Q: The target is a thioredoxin-dependent peroxiredoxin from Acidisoma: MKSLNAQLVAFKTSVFERADKETACALRGLETEYRAEAAMAKPLTIGERAPDFTLDGADGKRHQLANYAAQGPVFVLFFKGGWCPYSTLTLRAWEDIAPEVRRAGGSILAISPQKVSRAALVQENNGVSFPILSDSCNKVGDAFGVVSNVKQLTREILTKLGCDLTDENCSGDMRLPRAAEFLIGSDGVIRFAHVSPVHFERTEPRDGLAALRTLNAETMAPA

The starting binder is a nanobody: QWQLVESGGGLVQAGGSLRLSCTASGFFSGLNDFGWYRQTAGNEREWVAFIFFSGRTKYADSVKGRFTISRDNAKNTVYLQMNSLKPEDTAVYYCATKFWGEGTIDSWGQGTPVTVSS

Folding the sequences together gives this model.
């Protein structure tokens, strides 16, 4: 079984098998908080215009959504950061299909609030061929409606797990994006949207690829 | 649950260099953190260096500037480049791994001896 969601569930199971009672309780609390924040979120949906952005990438270059959209449909992926194992599994799964996305005329941009130097480690450590972009202070994530607050207790738990958000992200911004996958057509309109209701679920990258192929078939229809 | 195989140890003159390797196998390859520890006879194991799966590193003060830990996630291998070796670096070196974010070492390698002669 090699689906992304099967891997995420297997990883979560492994975490709970190894965790002591205190850690397991803390991790269940994080899930409850994530679900509550997701219920209050108002993310962009299919049919809405994607906000344009220009972000610094791990490759030392600036990347503008409009420039990518001019060349074909664009996947925009939001993730928490390379310190998150669920995010890491997700990036690897999208990399597995990245050649197929490119053959279908699409491109992939992955966005986190991590500093550029941390984004560079993410790209290197995961062998990711597509741009990893730094969304300083969650401005692009806010524009897409995918950013959630992170309560003090959650920040404390993350620090104990080896993630200090003050070291990873823009100073003074402790918020994190929810995992989200958007497909944006060349016209700048959102054609696919999924915002994860929990931290261990994602769009299967092959479902994203199917959406891209459907979009391509629609644009090739005879006049 | 992890299986670890170390290599690269041996005899070297003071001021010399060695590169240790540790290859791991197990579920979720590339998501565990790695460490190098060392032990001299009659003493407890001493932490030397650590690398998170994200690539972030930490070093003991006694080796900072001389040792470099790195990883190759495609090969699921961690390296310890040891430069400017001193006789007091003589020890059995152990590769260790732990599951994401937890403080407990899950698995240890068999150890690879390093001897630094003057």
């Amino acid at each position: 079984m090699k689906s992304l969601n099967a891997q995420l569930v297997a990883f979560k199971t492994s975490v709970f098998e190894r965790a002591d009672k205190e850690t397991a309780c803390a991790l269940r609390g994080l899930e409850t908080e994530y679900r509550a924040e997701a219920a209050m979120a108002k993310p962009l949906t299919i049919g809405e215009r994607a906000p344009d952005f220009t972000l610094d990438g791990a490759d030392g270059k600036r990347h503008q959504l409009a420039n990518y959209a001019a060349q074909g449909p664009v996947f925009v992926l939001f993730f928490k950061g390379g310190w998150c194992p669920y995010s890491t599994l997700t990036l690897r799964a999208w990399e597995d299909i990245a050649p197929e996305v490119r053959r279908a005329g699409g491109s992939i941009l992955a966005i986190s609030p991590q500093k550029v130097s941390r984004a560079a480690l993410v790209q290197e450590n995961n062998g990711v061929s597509f741009p990893i972009l730094s969304d300083s202070c969650n401005k692009v994530g806010d524009a897409f409606g995918v950013v959630s607050n992170v309560k003090q207790l959650t920040r404390e738990i993350l620090t104990k797990l080896g993630c200090d958000l003050t070291d990873e992200n823009c100073s003074g911004d402790m918020r994190l994006p929810r995992a989200a996958e958007f497909l944006i057509g060349s016209d700048g309109v959102i054609r696919f949207a999924h915002v994860s209701p929990v931290h261990f679920e994602r769009t299967e990258p092959r479902d994203g690829l199917a959406a891209l192929r459907t979009l391509n078939a629609e644009t090739m229809a005879p006049a | 649950q992890w299986q670890l195989v170390e290599s690269g140890g041996g005899l070297v003159q003071a001021g010399g260099s060695l590169r240790l390797s540790c290859t791991a196998s197990g579920f979720f390859s590339g998501l565990n953190d790695f460490g190098w520890y060392r032990q001299t006879a009659g003493n407890e194991r001493e932490w030397v260096a650590f690398i998170f799966f994200s690539g972030r590193t930490k070093y003991a003060d006694s080796v900072k500037g001389r040792f470099t830990i790195s990883r190759d996630n495609a090969k699921n291998t961690v390296y310890l480049q040891m430069n400017s070796l001193k006789p007091e670096d003589t020890a059995v070196y152990y590769c260790a791994t732990k599951f994401w974010g937890e403080g407990t070492i899950d698995s240890w390698g068999q150890g690879t001896p390093v001897t630094v002669s003057s």

Where do they meet?

A: Numbering each chain sequentially, binder F28, L31, F53, F99 and W100 cover a largely hydrophobic patch that includes target F11, V15, W83, P85, L89 and L161. Target R18 and R92 offer charged partners. All structures and outcomes here are computed predictions, untested by experiment.

Q: Each step is compared with the reference, the best design so far. Would skipping S29->Y/G30->E mean missing a better binder?

A: No, predicted binding is about the same, so the start remains the reference. Binder S29 and G30 both make backbone hydrogen bonds to target R92. After replacement, E30 forms a salt bridge with that arginine, while Y29 finds no steady partner. The gains and losses may cancel.

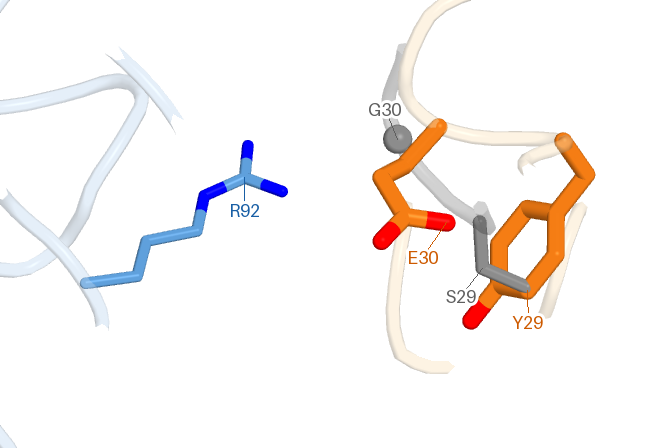
S29->Y/G30->E beside target R92, with old side chains gray, new ones orange and target residues blue. The close-ups each come from a single predicted structure, whose polar contacts are dashed; a bond that most other predictions lack is treated as absent in the text.

Q: Does L31->T/F53->K improve recognition of the target?

A: No, predicted recognition is far worse. Binder L31 rests against target F11, P85, T88 and L89, and binder F53 against target W83, P85 and T88. The variant cannot be placed reliably. A small polar residue and a charged one probably suit this greasy surface poorly, though their effects cannot be separated.

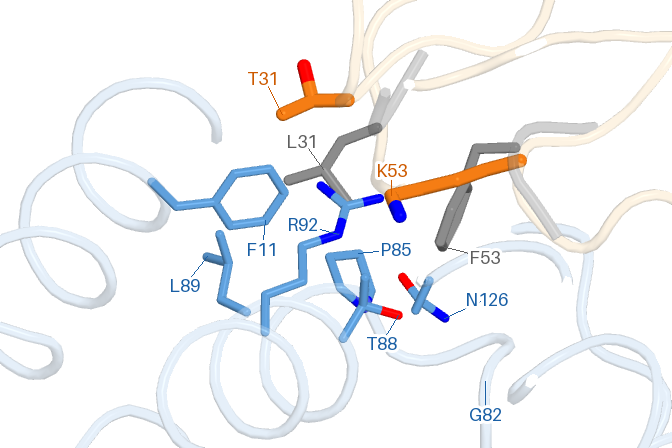
L31->T/F53->K laid onto the reference pose, near target F11, P85, T88 and L89.

Q: True or false: the L31->F variant and the reference bind about equally?

A: False; it is predicted to bind better and becomes the reference. Phenylalanine touches the same target residues as leucine, F11, P85, T88 and L89, so its larger ring plausibly fills the space more completely. Elsewhere, binder R56 gains a salt bridge to target E168, and binder G30 loses its hydrogen bond to target R92.

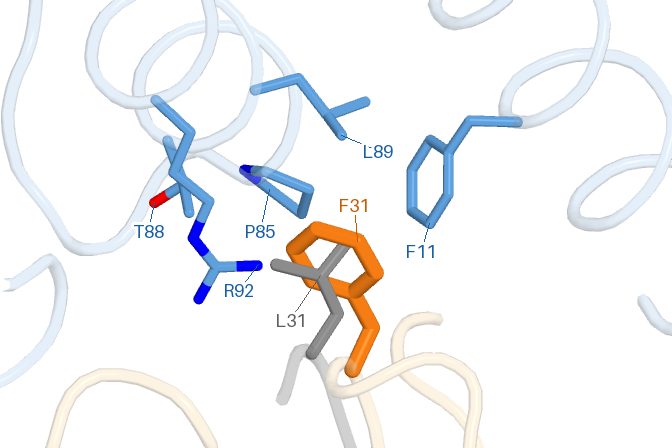
L31->F among target F11, P85, T88, L89 and R92.

Q: If F31->Y/E102->D were built, would it beat the reference?

A: Probably not; they are predicted to be even, and the reference stays. Tyrosine keeps the ring against target F11, P85 and L89 and hydrogen bonds to target T88 and R92. Binder D102 leans on target R18, which E102 only grazes. The added bonds may merely repay the cost of removing water from the hydroxyl.

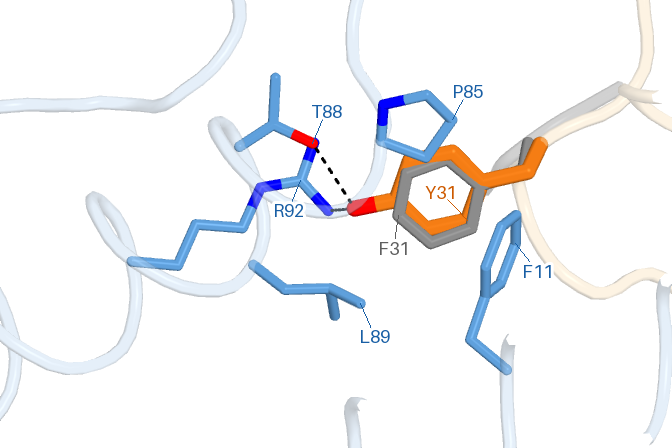
F31->Y among target F11, P85, T88, L89 and R92.

Q: Does F31->H/S54->L bind more tightly or more loosely?

A: Far more loosely, by prediction. With no dependable pose, neither binder F31's packing nor binder S54's backbone hydrogen bond to target N125 has a clear successor. Histidine may be too polar for the patch, or leucine too bulky for its position.

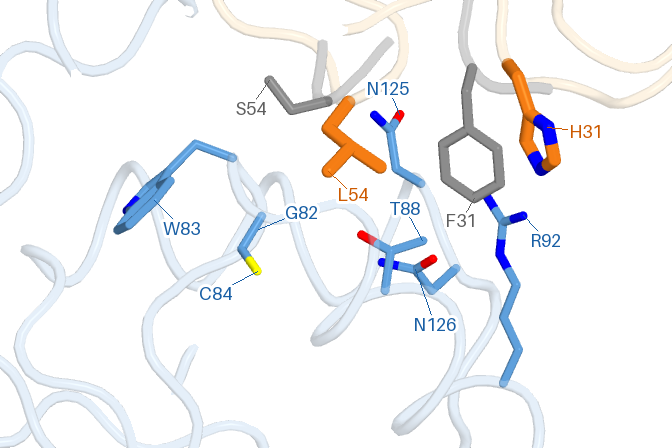
F31->H/S54->L laid onto the reference pose, near target W83, T88, R92 and N125.

Q: Would skipping S54->R/F99->Y mean missing a better binder?

A: No, drop it; predicted binding falls sharply. In the reference, binder S54 bonds to target N125, and binder F99 lies against target F11, S14, V15 and R18. Both replacements add bulk, so crowding is possible, but the variant's placement is too uncertain to show a cause.

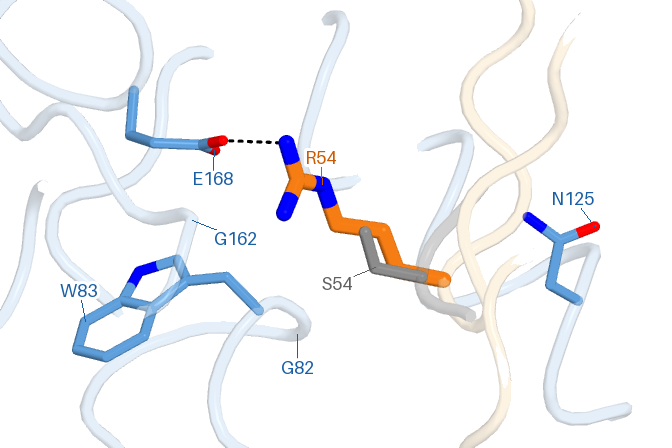
S54->R near target G82, W83, N125, G162 and E168.

Q: Does R56->S/K98->R improve recognition?

A: Yes, predicted recognition improves, and both replacements enter the reference. Binder R56 forms salt bridges with target D167 and E168 but sits near the like charge of target R118; serine just brushes target G162. Binder R98 grazes target K160, whereas K98 has no steady contact. Relief of repulsion might outweigh the lost bridges, but neither replacement is tested alone.

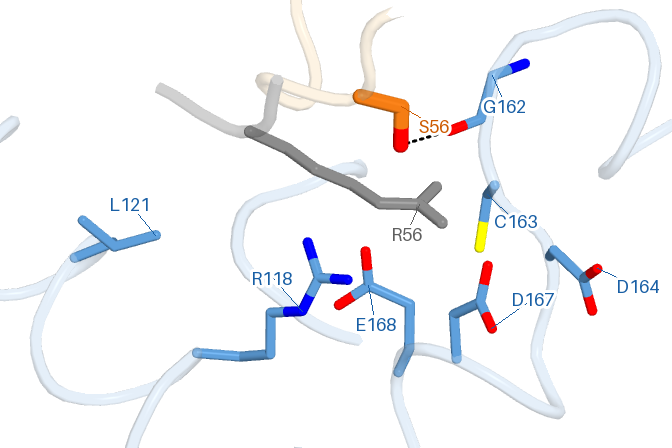
R56->S near target R118, G162, D167 and E168.

Q: True or false: the F52->E variant and the reference bind about equally?

A: False; it is predicted to bind worse. Binder F52, in CDR2, sits against target L161 and G162. Glutamate holds no lasting contact, and the binder adopts a different pose. A carboxylate is presumably a poor substitute for a ring on that nonpolar spot.

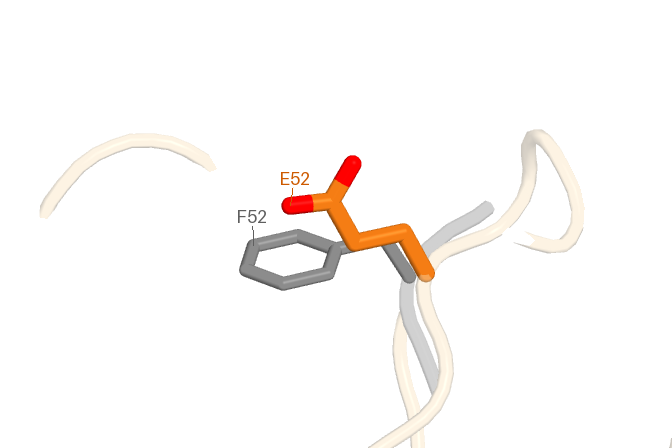
F52->E with the old binder laid onto the new pose, and no target residue close enough to draw.

Q: If F52->T/G103->Q were built, would it beat the reference?

A: Probably not; it is predicted to fall short. Threonine loses target L161 and only skims target G162. Binder Q103 grazes target T23 and K160, where glycine grazes D20 and T23. The pose shifts, and binder F28 leaves target F11. Losing the ring may again matter, although glutamine could contribute.

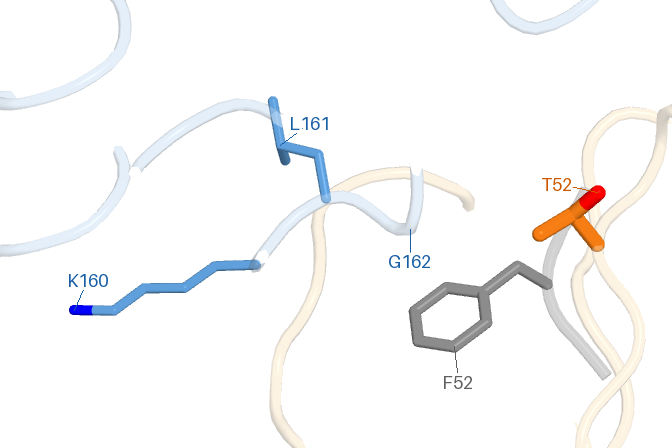
F52->T near target K160, L161 and G162.

Q: Does R98->Y/G103->K bind more tightly or more loosely?

A: Much more loosely, according to the prediction. These CDR3 positions give up only faint contacts, R98 with target K160 and G103 with target D20 and T23, and neither new residue finds a steady partner. The contacts do not explain so large a decline.

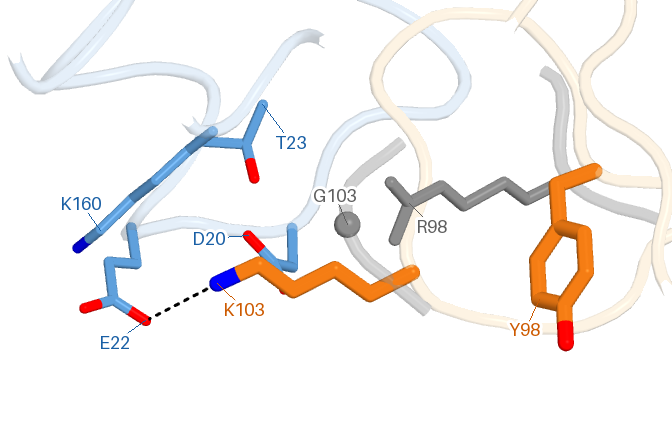
R98->Y/G103->K near target D20, E22, T23 and K160.

Q: Would skipping G30->D/F99->L mean missing a better binder?

A: Yes, keep it; predicted binding improves, making this the reference. Binder D30 forms a salt bridge with target R92, where glycine has no stable contact. Binder L99 retains phenylalanine's target partners, F11, S14, V15 and R18, while binder W100 gains target L27 and Y86. Either the charge pair or a closer CDR3 fit could be responsible, though a similar bridge from E30, alongside Y29, brings no net gain.

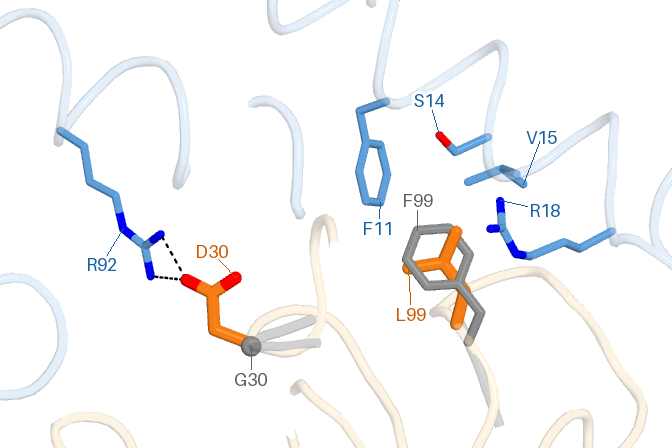
G30->D/F99->L near target F11, S14, V15, R18 and R92.

Q: Does E102->Q improve recognition?

A: No, predicted recognition is essentially unaffected, so E102 stays. Both residues rest on target R18 and share a backbone-to-backbone hydrogen bond with target D20, suggesting the charge is dispensable. Binder L99 loses target F11, and binder D106 its salt bridge to target R18, without evident cost.

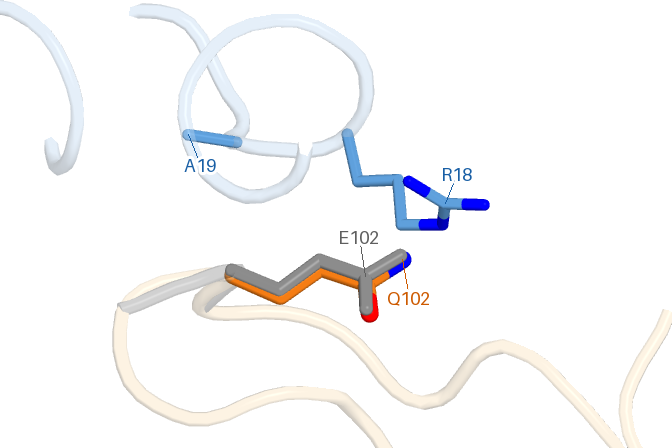
E102->Q beside target R18 and A19.

Q: True or false: the F52->M variant and the reference bind about equally?

A: False; its predicted binding is far worse. Methionine keeps target G162 but trades target L161 for W83. Binder F28 also loses target A10, and binder F53 loses target T88, while new hydrogen bonds appear nearby. Hydrophobicity alone seems insufficient; the flat, rigid ring may help seat the binder.

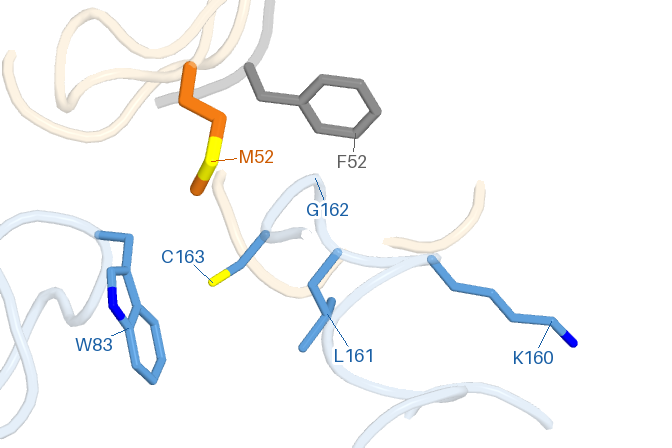
F52->M near target W83, L161 and G162.

Q: If F52->S/G101->L were built, would it beat the reference?

A: Probably not; it is predicted to fall far short. Binder L101 presses on target L161, which glycine only brushes, but S52 makes no steady contact, and binder F28 loses target A10, F11 and S14. This fits a need for the ring at binder position 52, though leucine may also disturb CDR3.

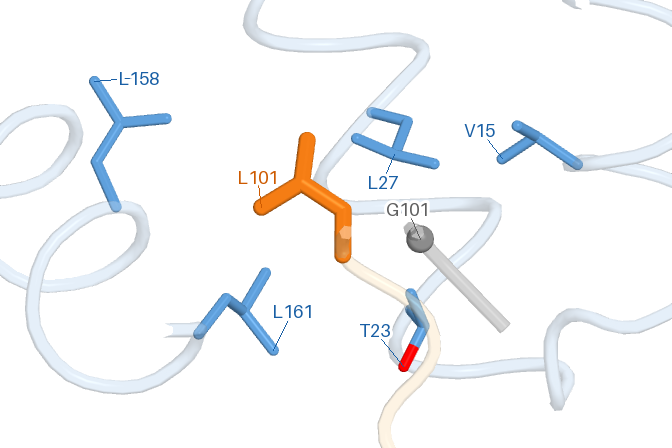
G101->L near target V15, T23, L27, L158 and L161.

Q: Which design comes out best overall?

A: The one carrying G30->D/L31->F/R56->S/K98->R/F99->L. It is predicted to bind far better than the start, with a confidently modelled interface.

Its sequence is: QWQLVESGGGLVQAGGSLRLSCTASGFFSDFNDFGWYRQTAGNEREWVAFIFFSGSTKYADSVKGRFTISRDNAKNTVYLQMNSLKPEDTAVYYCATRLWGEGTIDSWGQGTPVTVSS

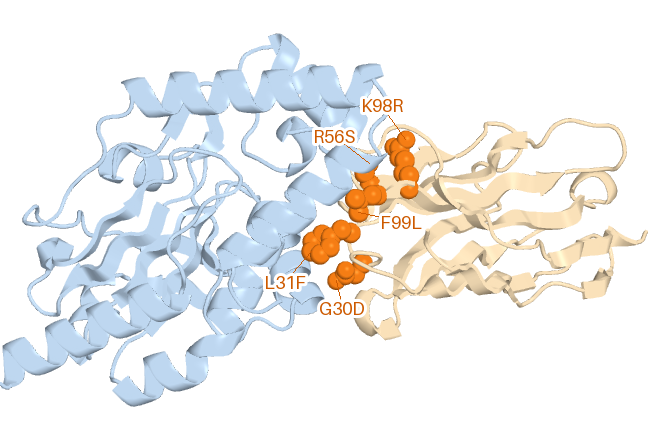
The final complex, with the target pale blue, the binder pale orange and side chains differing from the start as orange spheres.

Q: What does this target want from a binder?

A: The predictions favor a hydrophobic core drawn from all three CDRs. Binder F28, F31, L99 and W100 gather around target F11, binder F53 covers target W83 and P85, and binder F52 holds target L161 and G162. The clearest preferences are for phenylalanine over leucine at binder position 31, where tyrosine also seems tolerated, and for phenylalanine at 52. Leucine appears sufficient at 99.

Around that core, the favored design pairs binder D30 with target R92 and binder D106 with target R18, and has a small neutral residue at 56, though none of these is tested alone. Binder position 102 accepts glutamate or glutamine.

Above all, the predictions argue against replacing binder F52. On the less certain evidence of paired replacements, they also disfavor threonine or histidine at binder position 31, lysine at 53, and bulky side chains in place of S54, G101 or G103.